Refining a minibinder against a MerR family regulator from Enterococcus avium

The target was a MerR family DNA-binding transcriptional regulator from Enterococcus avium, possibly only one domain of the protein. Its site was largely helical, with adjoining loops and strands, and mixed hydrophobic side chains with basic ones. The binder was a 70-residue miniprotein with an acidic N-terminal tail and two helices at the interface. All structures here were predicted, and the verdicts on binding were computed from them, not measured.

Target sequence: MTKGNIYRVIDLARMFAVHPNTIRLYEKLSYISKAQRSKNGYREFTELHVLQLQICRKIFGYPFTKRAIRKTGDALLHAIAKQDWQMSQRRYEDYIAAIRNEIQLAEQAGKILLDWSNTSNTQDDNTEEKRYNRKEVAEIFGVTVEAVRNWERNGPSMQIIANQRRLLTIRRKC

Starting binder: DEEEDDDEDSEEAERLVRVHERFHERFLNADEDEESQALFSLIWQYIQRYQNSGDREALEAAEELANSMQ

Predicted starting complex, target first:
């Protein structure tokens, strides 16, 4: 089959359950490829644009992601819109690496919380001995240094556990 | 349900572009502190409401909030 479907703005808007201006916005901002125009000036979209919109909808997520995930996701979308597949592969690798880094930080935070909650008898075998200063702990858990000082005086709190779980949940949704 | 003229740029469409551009650059560079995340989440929710349902008041609210960012 060599004939592809042609879509108008309203067709894509209905397909993705968005206002037509959303489709025009994505084209104008280069999140999807520029559409060809009919003789009457109407935008004509193809199956490639449908795929680009599907990817946009998956990457345009809730804006709570870390800066690296936001920036690499944006760069990936623009590369796909340009149909630059070599750059798209590189941007995809950057995007995935940013996500994996956040998962690793969340895992480190979990280990720290377990160590702190277990104030006695954790076997400190030949395994990697990691020690963190307050600034490093604050960065890992996404809290202020003052919060970390409160932990040292009072032990970890449920607020910190909830923050770590919130970070883990966000990563797993990606 | 009026058929849409694809070449017609409405004032509403131009507003959406301005709001998104102002939001997006700041969003890409925003710090991850709770106050910033709350602000950008709120602006994004208004933008999403317009994008999903055409809620013009939400677009106006998003524009006002985006304009207040330093």

The starting design served as the current lead until a mutant surpassed it. Substitutions always refer to the binder, and target residues are identified as such.

D31E + Q51R was less likely to bind than the starting design, by the model. E31 preserved the salt bridge to target R67, while R51 kept the contacts with target H19 and T22 and added a hydrogen bond to target Y26. Elsewhere, binder D6 lost its salt bridge to target R24 and binder A30 its backbone hydrogen bond to target R67, perhaps outweighing the gain.

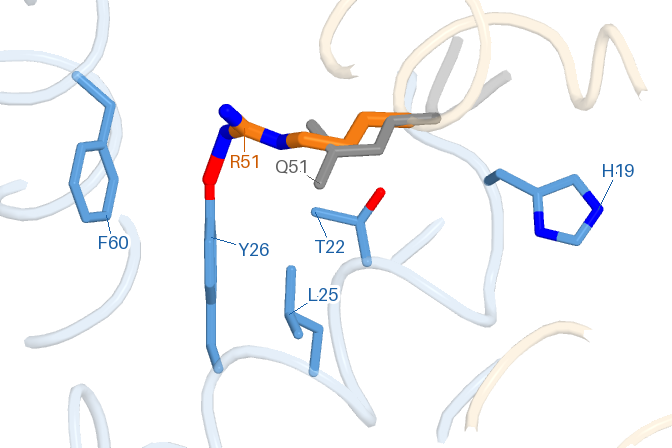
Q51R near target H19, T22 and Y26, with the old side chain gray, the new one orange and target residues blue. These views use one predicted model apiece and draw its polar contacts as dashes; a bond that most other predictions lack is treated as absent in the text.

H20I + L28E + G54Y made binding far less likely, and the model could not place the binder reliably. H20 had rested on target L25 and L29, and L28 on target R70, K71 and D74. Glutamate might seem suited to those basic neighbors, but it sacrifices hydrophobic surface and could repel target D74. Any of the three substitutions could have been responsible.

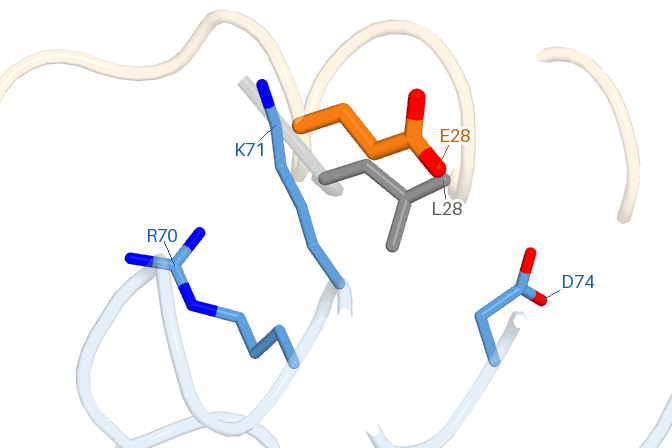
L28E laid onto the earlier pose, beside target R70, K71 and D74.

With E12K + H24Y, the predicted chance of binding also fell steeply, leaving no dependable pose. E12 had only grazed the target, whereas H24 had hydrogen-bonded to target Y31 and D74. Tyrosine may have been too large there, or lysine unwelcome near an arginine-rich surface.

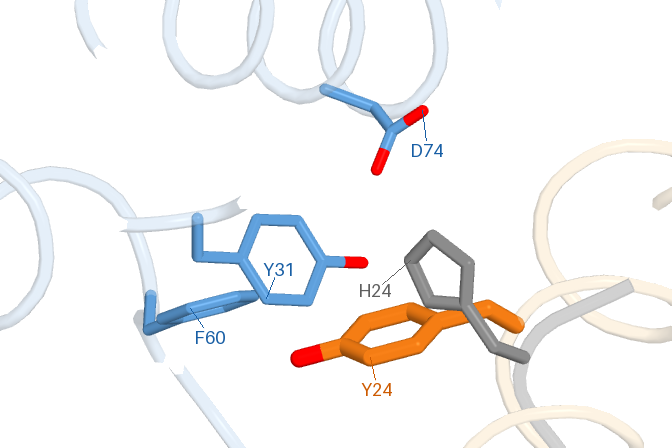
H24Y laid onto the earlier pose, with target Y31, F60 and D74.

D6E + F40V was less likely to bind, in the model's estimate. D6 had anchored the tail against target V9, Y42 and R43 and formed a salt bridge with target R24. E6 held no lasting contact, despite having the same charge. V40 newly touched target F64, apparently too little to compensate.

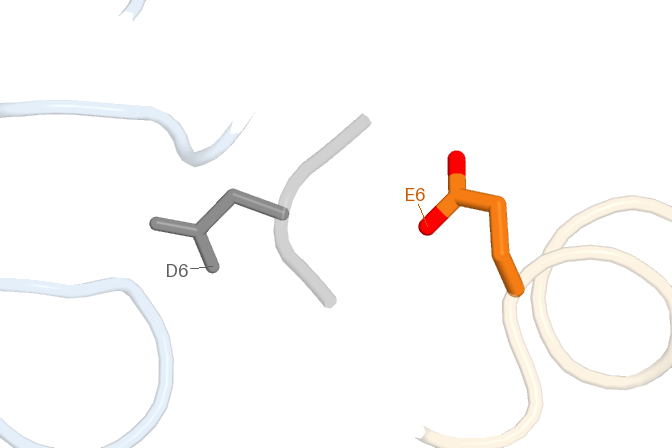
D6E with the old binder laid onto the new pose, where no target residue is close enough to be drawn.

Q37D + S53T raised the predicted likelihood of binding and became the current lead. Q37 had leaned on target F64. In a shifted pose, D37 formed a salt bridge with target R67, hydrogen-bonded to target T144 and touched target E146. Position 53 made no persistent contact before or after, so the new charge pair was the likelier explanation, though it was not tested alone.

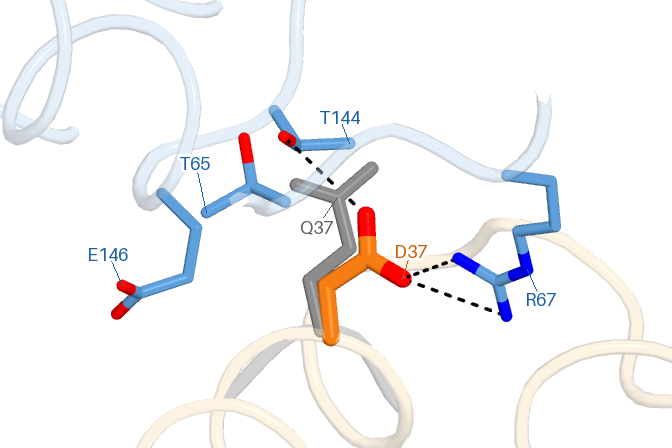
Q37D with the old binder laid onto the new pose, near target R67, T144 and E146.

The model judged E34M + Q51R much less likely to bind than the current lead and settled on no convincing arrangement. E34 had lain against target T144 and V145, hydrogen-bonding to the latter's backbone, which a methionine side chain does poorly. Arginine at 51 had now appeared in two losing mutants, though never by itself.

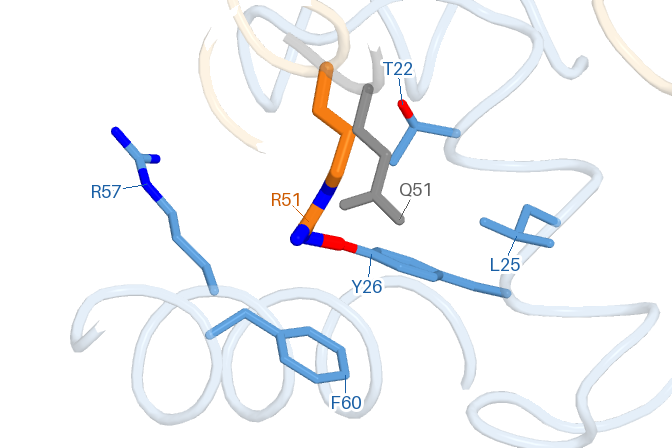
Q51R among target T22, Y26, R57 and F60.

H20F + F40W lowered the modelled chance of binding. F20 retained the histidine's contacts with target L25, L29 and Y31 and also reached target F60, while W40, like F40, only brushed target R67. Polar links disappeared elsewhere, including the salt bridge from binder D9 to target R43 and the hydrogen bond from binder D37 to target T144. The bulky tryptophan may have disturbed the fit.

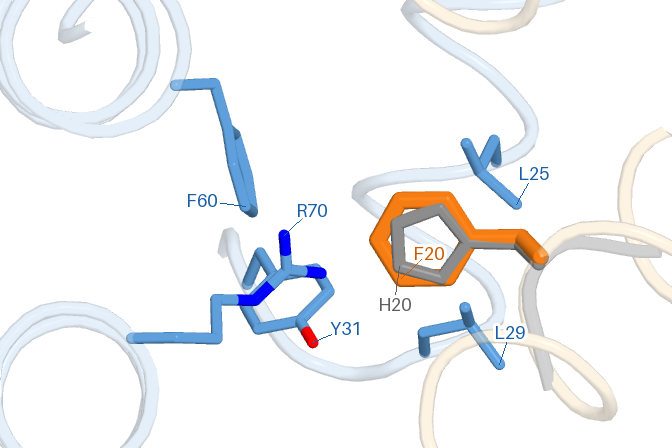
H20F surrounded by target L25, L29, Y31 and F60.

E12D + W44Y was likewise less likely to bind, by the model. Position 12 remained peripheral, but W44 had covered target F60, F64 and R70. Y44 kept only the arginine, now with a hydrogen bond, suggesting that the broad indole ring suited this aromatic patch better.

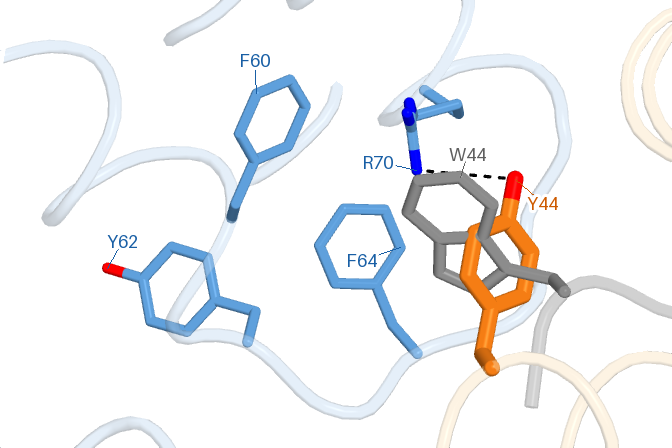
W44Y beside target F60, F64 and R70.

For E4Q + G54Q, binding became far less likely in the prediction, and the pose was uncertain. The contacts did not explain this, since E4 had no stable partner and G54 merely skimmed target H19. Glycine may have permitted a loop conformation that other residues resist.

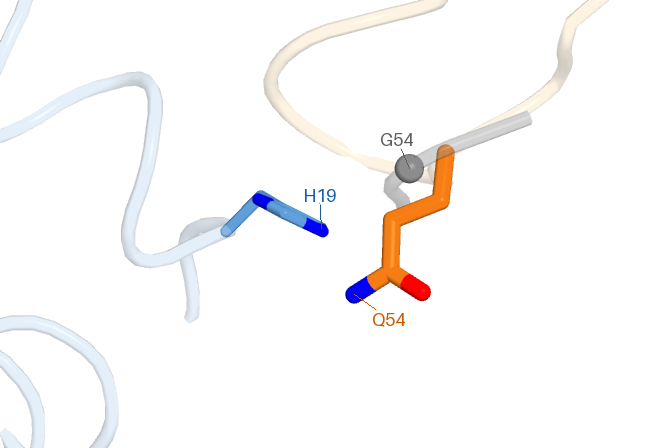
G54Q near target H19.

E21L + D37N + G54L was also much less likely to bind, with no trustworthy pose from the model. E21 had touched target L29, and asparagine at 37 removed the charge that paired with target R67. This was also the third replacement of G54 to accompany a steep decline, although each came with other substitutions.

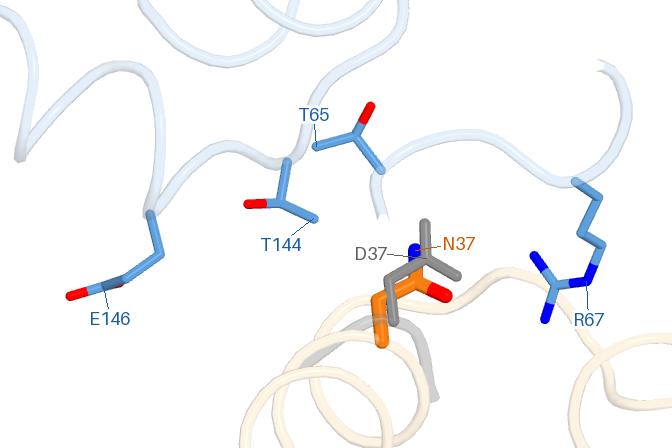
D37N near target R67, T144 and E146.

E4D + H20F + L28F was more likely to bind, by the model, and took over as the current lead. F20 again extended to target F60, F28 kept the leucine's contacts with target R70 and K71, and D4 lightly touched target R8, R24 and Y42. Binder F40 and S41 also settled against target F64. Aromatic rings plausibly suited both the hydrophobic patch and the long basic side chains. Still, H20F had earlier appeared in a losing mutant, so the gain belonged to the combination.

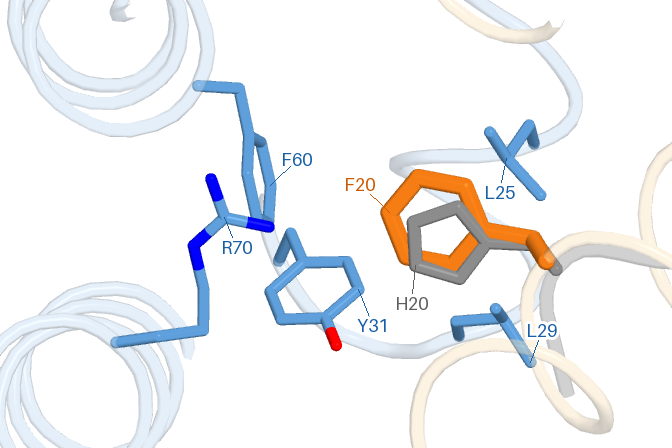
H20F with target L25, L29, Y31 and F60.

D31Q + Y50N + N52Q sharply reduced the computed likelihood of binding, and no clear pose emerged. D31 had by now only a faint contact with target R67, but Y50 had hydrogen-bonded to target N21 and N52 to target R57. Shortening one side chain and lengthening the other may have misaligned those bonds.

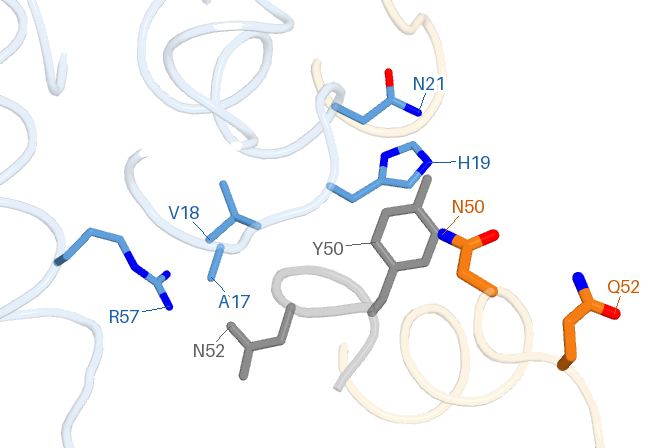
N52Q and Y50N laid onto the earlier pose, near target H19, N21 and R57.

The model rated D5L + D9E + Y50F less likely to bind. D5 had formed salt bridges with target R24 and R43, whereas L5 simply rested on target R24. F50, lacking a hydroxyl, exchanged the hydrogen bond to target N21 for contact with target H19. E9 gained a backbone hydrogen bond to target N21, which seemingly did not offset these losses.

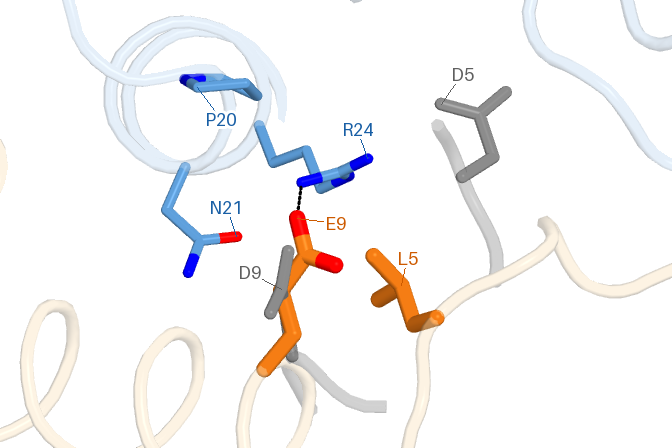
D5L and D9E with the old binder laid onto the new pose, near target P20, N21 and R24.

E3D + E8F + A13F improved the predicted odds of binding and became the current lead. All three positions had contributed little contact. Now D3 formed a salt bridge with target R43, F8 lay against target R24, and F13 spread across target N21, R24, L25 and K28. The rings probably covered surface that had gone unused, although the individual contributions were not separated.

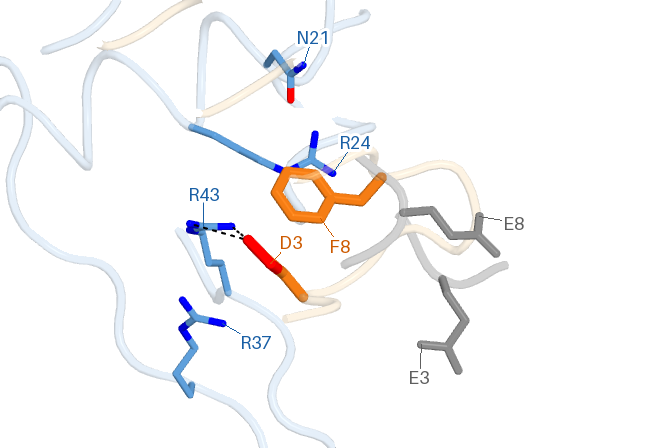
E3D and E8F with the old binder laid onto the new pose, near target R24, R37 and R43.

H24N + E34P + Q51M left the modelled likelihood of binding essentially unchanged, so the current lead stayed. N24 kept the histidine's hydrogen bond to target R70, and position 34 was out of steady contact either way. M51 preserved the backbone hydrogen bonds to target H19 and T22, trading a hydrogen bond to target Y26 for nonpolar contact with target L25 and Y26.

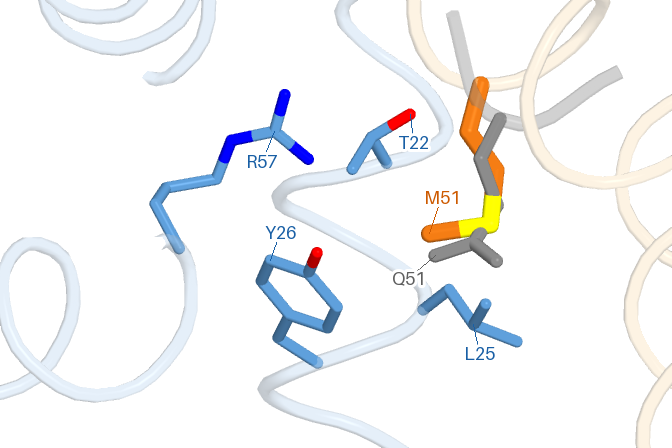
Q51M near target T22, L25 and Y26.

The best design overall carried E3D + E4D + E8F + A13F + H20F + L28F + Q37D + S53T. By the model, it was far more likely to bind than the starting design, and its interface was predicted with confidence.

Final binder: DEDDDDDFDSEEFERLVRVFERFHERFFNADEDEESDALFSLIWQYIQRYQNTGDREALEAAEELANSMQ

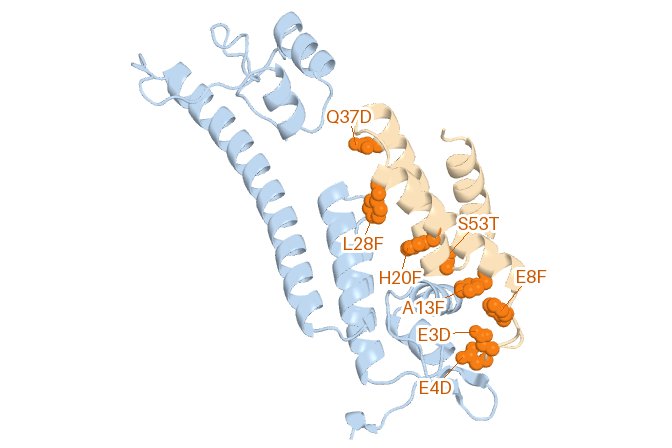
The whole final complex, with the target pale blue, the binder pale orange and side chains that differ from the start as orange spheres.

The predictions favored an aromatic center with acidic flanks. Binder F13 and F20, supported by L16, covered the surface around target L25, while binder F27, F40 and W44 gathered around target F64. Binder F8 lay on target R24, and binder F28 on target R70 and K71. Aspartates at binder positions 3 to 5 paired with target R24 and R43, and binder E32 and D37 with target R67. Hydrogen bonds completed the interface, from binder H24 to target R70, binder Y50 to target N21, binder N52 to target R57, and the binder backbone at 51 to target H19 and T22.

On the binder, the predictions argued against neutralizing D5 or D37, shrinking W44, removing the Y50 hydroxyl or replacing G54, and against tyrosine at 24, glutamate at 28, tryptophan at 40 or arginine at 51. Because every mutant combined substitutions, these cautions remain inferences.